Engineer: A loop cysteine, flanked by glycine and tyrosine, marks this site on our target, a DUF4240 domain-containing protein from Actinomycetes. The binder is a helical miniprotein of 92 residues.

Target: MTARETDWWSLLRELDDPEHVQFPKGYRHAEARARFERLVTRLETDFACRSTVDRSVQDASHHGDVVIPGDRTVSGERIYIRISNFGDLAVYSPENLGCYTDAEKSDVLHDEDRRRVESALTDLGYLNVPEDLLSEPYDGRSALASYLLPRYPPSWFIRFFDYL

Starting binder: MKRRELARIWRDLEQDFKDIFDGGGDPENAFDFLENFAREFLESVDDEDPDFKKELDELLKEIDKEKKNGNNPKAAKILANQLKEIIKRFVR

Predicted complex (target, then binder):
Amino acid sequence: MTARETDWWSLLRELDDPEHVQFPKGYRHAEARARFERLVTRLETDFACRSTVDRSVQDASHHGDVVIPGDRTVSGERIYIRISNFGDLAVYSPENLGCYTDAEKSDVLHDEDRRRVESALTDLGYLNVPEDLLSEPYDGRSALASYLLPRYPPSWFIRFFDYL
Amino acid sequence: MKRRELARIWRDLEQDFKDIFDGGGDPENAFDFLENFAREFLESVDDEDPDFKKELDELLKEIDKEKKNGNNPKAAKILANQLKEIIKRFVR
């Protein structure tokens, strides 16, 4: 999917529900939760760890977080994995979501750690969104701008992966 | 202490901010937290980023305005969201 910048933008704009900022129309929370719990179990198995899990996300465009403790990663870094309420979108990052470029993520996280996370996401049907796309100013059709001050466009990250 | 450290500090403190706000506590504490963080962040920013300093100065003025207008909890969320977006742009 590396010719995917066009495919990614088509997908992100399709998922950008103009009438719903936090959950898409017809959001099925129980199904989203069931898949998220399978992801937690898979990651804990692959990293041989107990994760920290946020299952109580409210007022957000994302469903939940899983944190892999740094003493269980090859890199020695904690790994944060976040699942969007929209589509099958997921992101992961060392330490802090939304703050790393894709190049920095590859520099900080060992290949084995990245492979484990990406394999778990792929096997469960999630789509790992490139961080560099999410840093772009939001130019979509939802009322997202009303959740910020009116002068600057928000990012596509807050559209799909942040508290509101 | 620069880019990633500031982002890391914000992430670690964001939960504390939400606990203050969502716990039905005094909204003034949420605004005080935002103001203190934004001022420390502004002091950390290099003089080479004048537009970024301007964004932080404008944010601080809005925080001060809302504190004088009765500490509206919705305004605190909007300002927190704006600060997060500024941090993300700065650290990238």

Analyst: Every structure and binding effect we discuss is a computed prediction rather than a measurement.

Engineer: The first trial is R4K/K74E/Q82I. Binder R4 rests against target Y100, K74 has no steady partner, and Q82 hydrogen-bonds to the backbone of target L149. Would you predict a stronger or weaker binder?

Analyst: Much weaker, with no reliable bound arrangement. No single substitution can be blamed, and the starting design remains the incumbent.

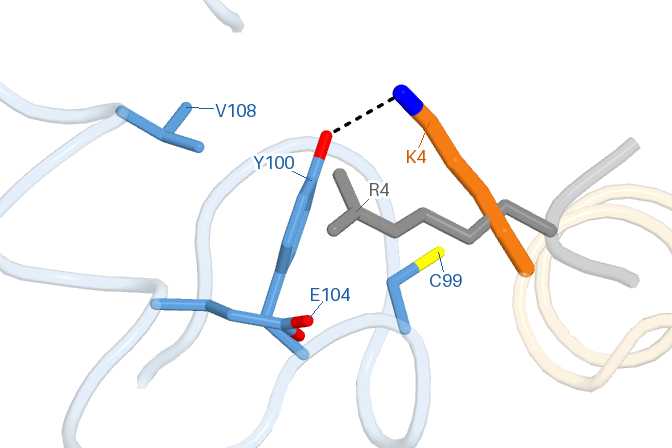
Binder R4K, with the old side chain gray, the new one orange, and target C99, Y100, E104 and V108 blue. These views use one predicted model apiece and draw its polar contacts as dashes; the discussion ignores those that don't recur across predictions.

Engineer: Binder E14 lies near target D162, N81 contacts target Y147, L148, I158 and L164, and R92 touches target S135. Is E14M/N81V/R92V expected to increase affinity?

Analyst: No, a large decrease is expected. The binder cannot be placed with confidence, so there are no new contacts to explain why.

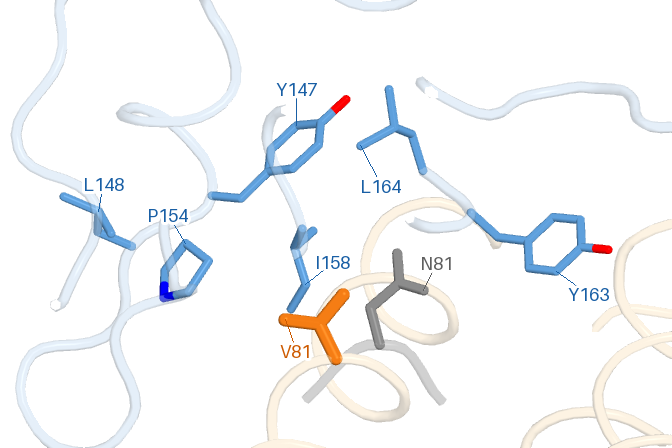
Binder N81V with target Y147, L148, I158 and L164.

Engineer: Binder R3 has no steady contact, R11 pairs with target E95 near target R78, and Q82 holds target L149. Does predicted binding get worse or better with R3K/R11Y/Q82I?

Analyst: Better, most likely, making this the incumbent. K3 bonds to the target's C99 backbone, touches Y100 and pairs with E104. Y11 lies against target V67, R78, Y80 and N96, and I82 against target L148 and L149. A new anchor, less repulsion and nonpolar packing may each contribute.

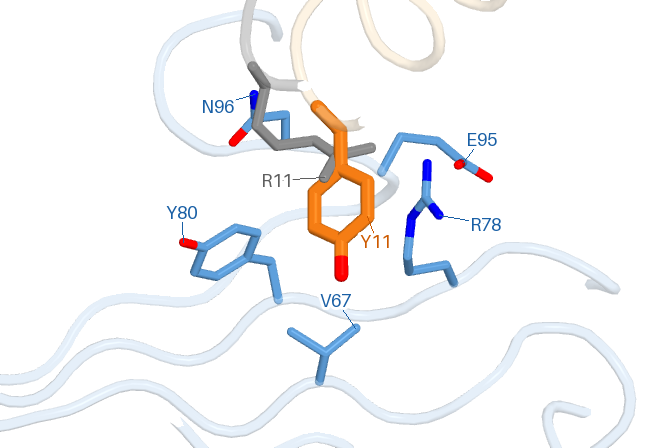
Binder R11Y with target V67, R78, Y80, E95 and N96.

Engineer: Binder R8 now pairs with target E95, while E14 and E85 hydrogen-bond to target N96 and S155 respectively. With R8Y/E14N/E85W, would you call the modelled binder stronger or weaker?

Analyst: Far weaker, and no dependable complex emerges. Lost polar contacts or crowding by the aromatic rings could be responsible.

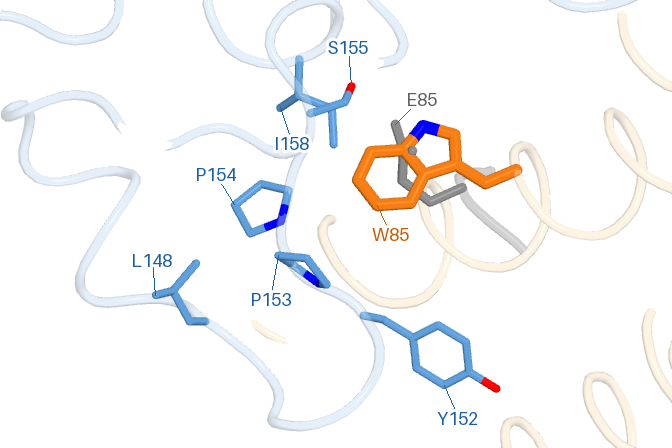
Binder E85W with target L148, Y152, S155 and I158.

Engineer: Is R8L alone, replacing that partner of target E95, expected to raise affinity?

Analyst: No, a decrease is expected. Leucine only grazes target R78 and E95. The salt bridge apparently outweighs any repulsion between binder R8 and target R78.

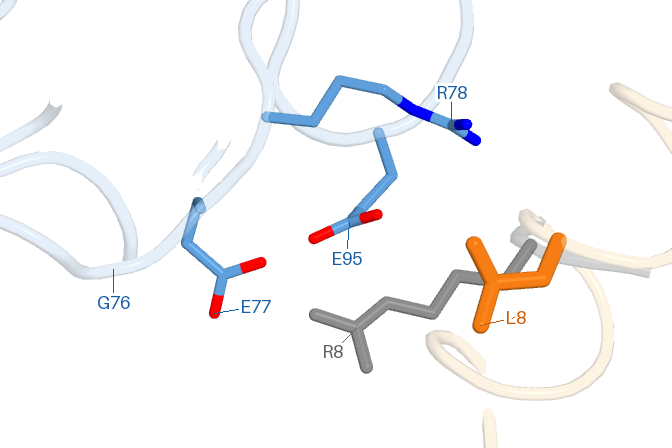
Binder R8L with target E77, R78 and E95.

Engineer: Binder I82 sits against target L148 and L149. Is predicted binding worse or better with I82F?

Analyst: Worse, most likely. The ring touches target L149 and Y152 but leaves L148, and some distant contacts slip. A smaller aliphatic side chain probably fits these leucines better.

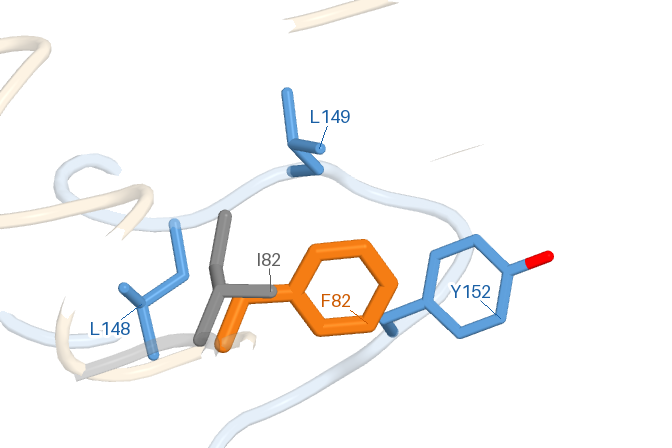
Binder I82F with target L148, L149 and Y152.

Engineer: Binder K3 engages target C99, Y100 and E104. If K3D were made, would you predict a stronger or weaker binder?

Analyst: Much weaker. Aspartate keeps none of those contacts, presumably because it is too short and shares the charge of target E104.

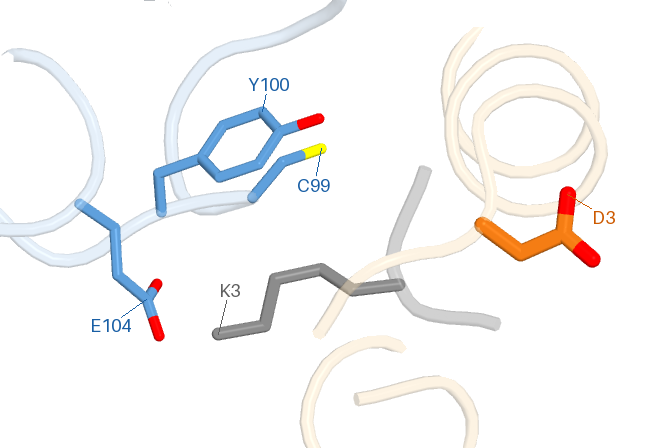
Binder K3D with target C99, Y100 and E104.

Engineer: Binder E85 bonds to target S155 and touches target I158. Should we expect E85D to increase affinity?

Analyst: No, expect a large decrease. D85 keeps both partners and adds a bond to the target's S155 backbone, so local contacts don't explain it. Perhaps the shorter reach displaces the helix, since binder K88 loses target D162 and binder R92 loses target S135.

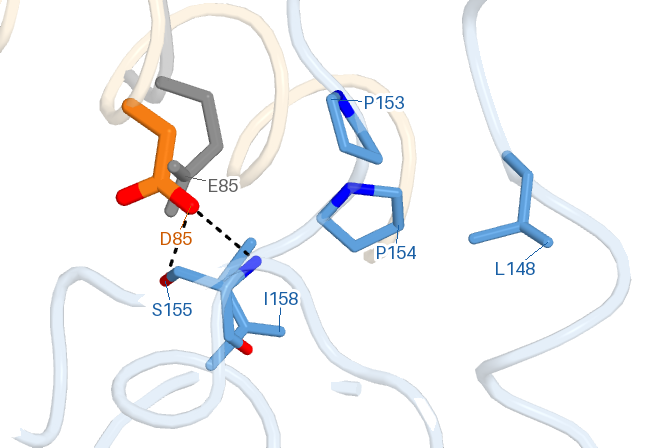
Binder E85D with target P153, P154, S155 and I158.

Engineer: Binder W10 touches target N96 and C99, N81 now bonds to the target's Y163 backbone, and V91 meets target C99. Does modelled binding get worse or better with W10L/N81L/V91L?

Analyst: Better, most likely, and all three carry forward. L10 only brushes its former partners, L91 keeps target C99, and L81 nestles among target Y147, L148, D162 and Y163. Leucine plausibly suits that largely nonpolar pocket, though its contribution isn't isolated.

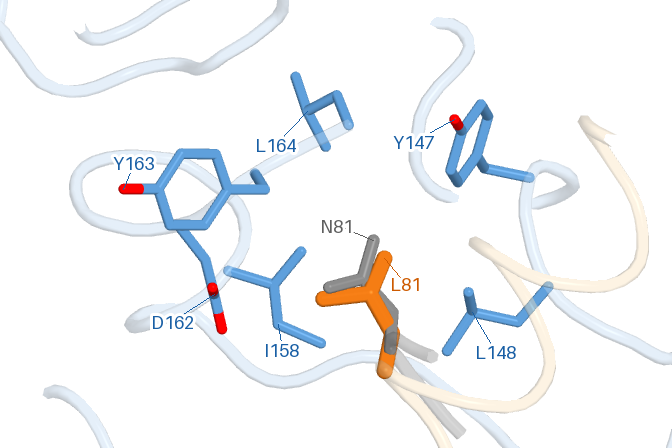
Binder N81L with target Y147, L148, D162 and Y163.

Engineer: Binder R4 now contacts target E77 and E95, I78 touches target Y147 and L148, and R89 has no steady partner. Would R4K/I78V/R89Q give a stronger or weaker binder?

Analyst: Neither; predicted binding is comparable, and the incumbent stays. K4 pairs with both glutamates, V78 keeps the same neighbours, and Q89 remains unengaged. Similar chemistry seems to do the same job.

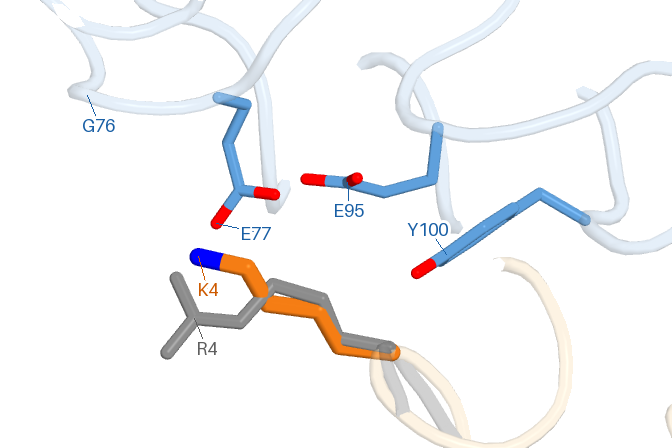
Binder R4K with target E77, E95 and Y100.

Engineer: Binder R4 pairs with target E77, E14 with target R82, and E85 bonds to target S155. Is R4T/E14S/E85Q expected to increase affinity?

Analyst: No, little change is expected, so the incumbent holds. T4 touches target E77, E95 and Y100, S14 loses contact, and Q85 bonds to target S155 and the P153 backbone. Either those salt bridges matter little, or glutamine, which keeps glutamate's reach, compensates.

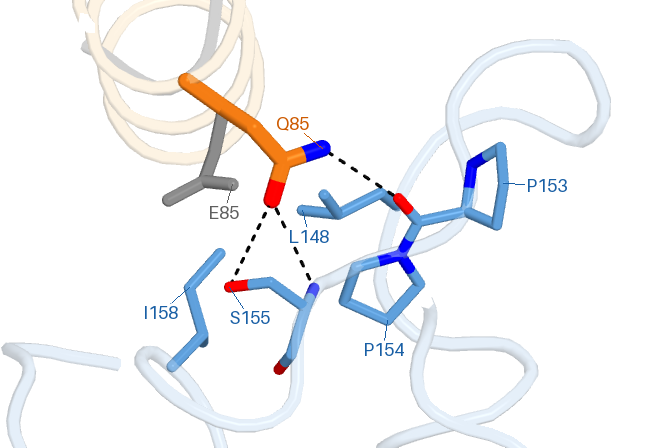
Binder E85Q with target P153, P154 and S155.

Engineer: Binder K3 pairs with target E104, R4 with target E77, and I82 touches target L148, L149 and Y152. Is binding predicted to be worse or better with K3S/R4M/I82K?

Analyst: Far worse, most likely. S3 and M4 keep their neighbours but lose the salt bridges, while K82 retains only target L149. Both the lost pairing and a charge on the nonpolar patch could hurt.

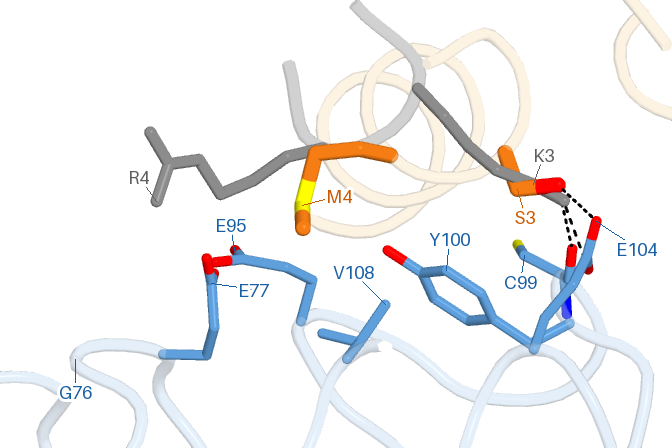
Binder R4M and K3S with target E77, E95, C99, Y100 and E104.

Engineer: Binder Y11 lies against target R78, Y80 and N96, while Q15 and E55 skim target Y80 and Y152 respectively. Would you predict Y11Q/Q15I/E55L to bind more strongly or more weakly?

Analyst: Much more weakly. Q11 hydrogen-bonds to target Y80 and N96, I15 has no steady contact, and L55 meets target Y152. However, the binder shifts and its K3 loses its hold. The tyrosine ring may help seat the helix, but the substitutions can't be separated.

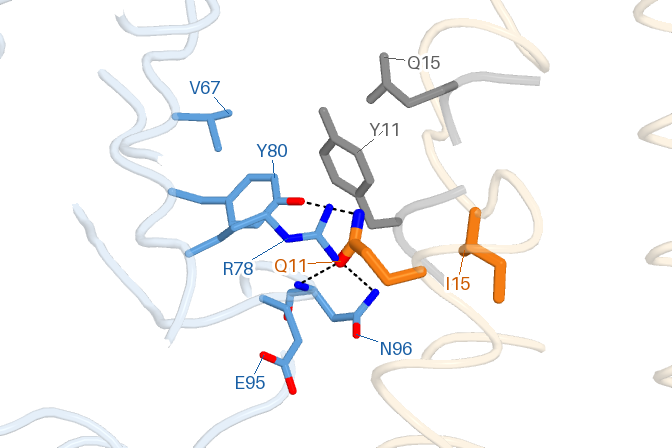
Binder Y11Q and Q15I with target R78, Y80 and N96.

Engineer: Binder K88 bonds to the target's L97 backbone and touches target G98. Is K88R expected to increase affinity?

Analyst: Yes, an increase is expected, and this becomes the incumbent. R88 lies against target G98 and F157 and forms a salt bridge with target D162. Its longer side chain and flat charged tip probably let it meet the ring and the acid together.

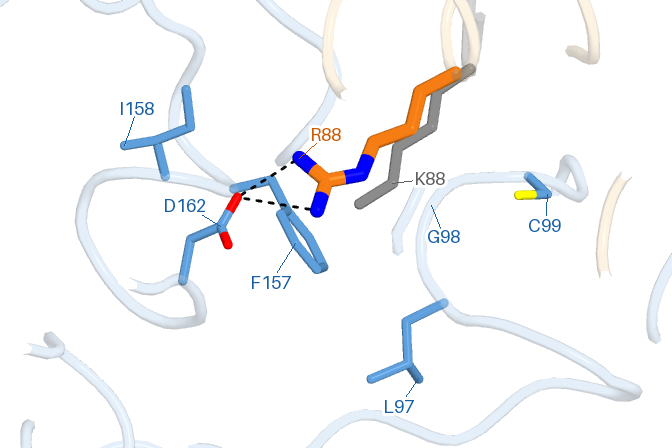
Binder K88R with target L97, G98, F157 and D162.

Engineer: Binder R4 still pairs with target E77 and touches target E95. Does predicted binding get worse or better with R4K alone?

Analyst: Most likely neither, so arginine stays. K4 pairs with both glutamates, suggesting that either positive side chain serves.

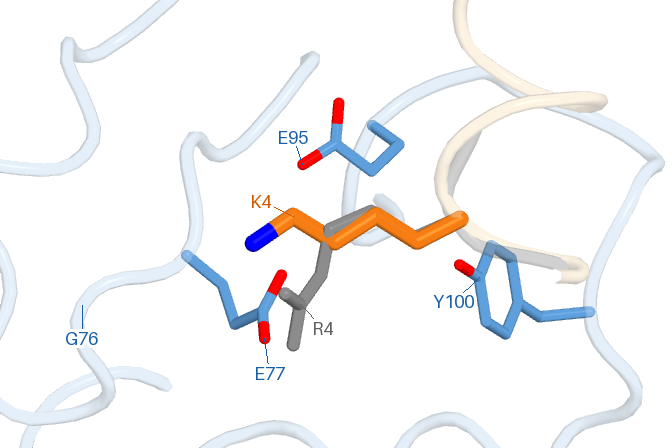
Binder R4K with target G76, E77, E95 and Y100.

Engineer: Which design is best overall?

Analyst: The one carrying R3K/W10L/Y11 in its first helix, that tyrosine coming from R11Y, and N81L/Q82I/K88R/V91L in its fourth. It has a confidently modelled interface and is predicted to bind far better than the start.

Final binder: MKKRELARILYDLEQDFKDIFDGGGDPENAFDFLENFAREFLESVDDEDPDFKKELDELLKEIDKEKKNGNNPKAAKILALILKEIIRRFLR

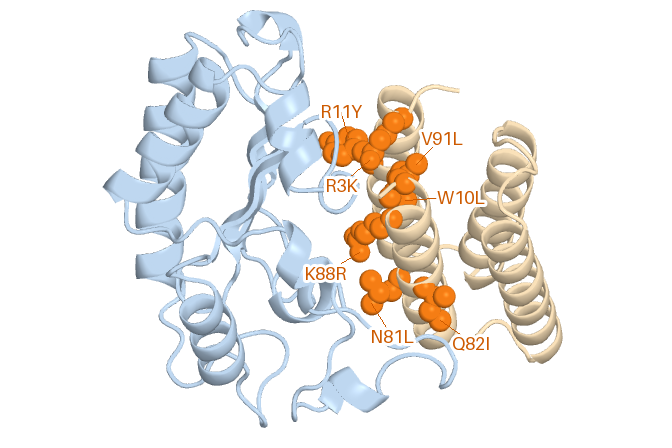
The whole final complex, with the target pale blue, the binder pale orange, and side chains that differ from the start as orange spheres.

Engineer: What does this target want from a binder?

Analyst: On the binder's first helix, the predictions favor lysine at 3 for target E104 and the cysteine loop, and arginine at 8 for target E95. Tyrosine at 11, against target R78 and Y80, is supported only by combined substitutions. Binder position 4 is more tolerant.

On the fourth helix, they favor isoleucine at 82 and probably leucine at 81 for the nonpolar patch around target L148. Position 85 appears to need the reach of glutamate or glutamine toward target S155, and arginine at 88 suits target F157 and D162.

They argue against aspartate at binder positions 3 or 85, removing the positive charge at 8, and phenylalanine or possibly lysine at 82.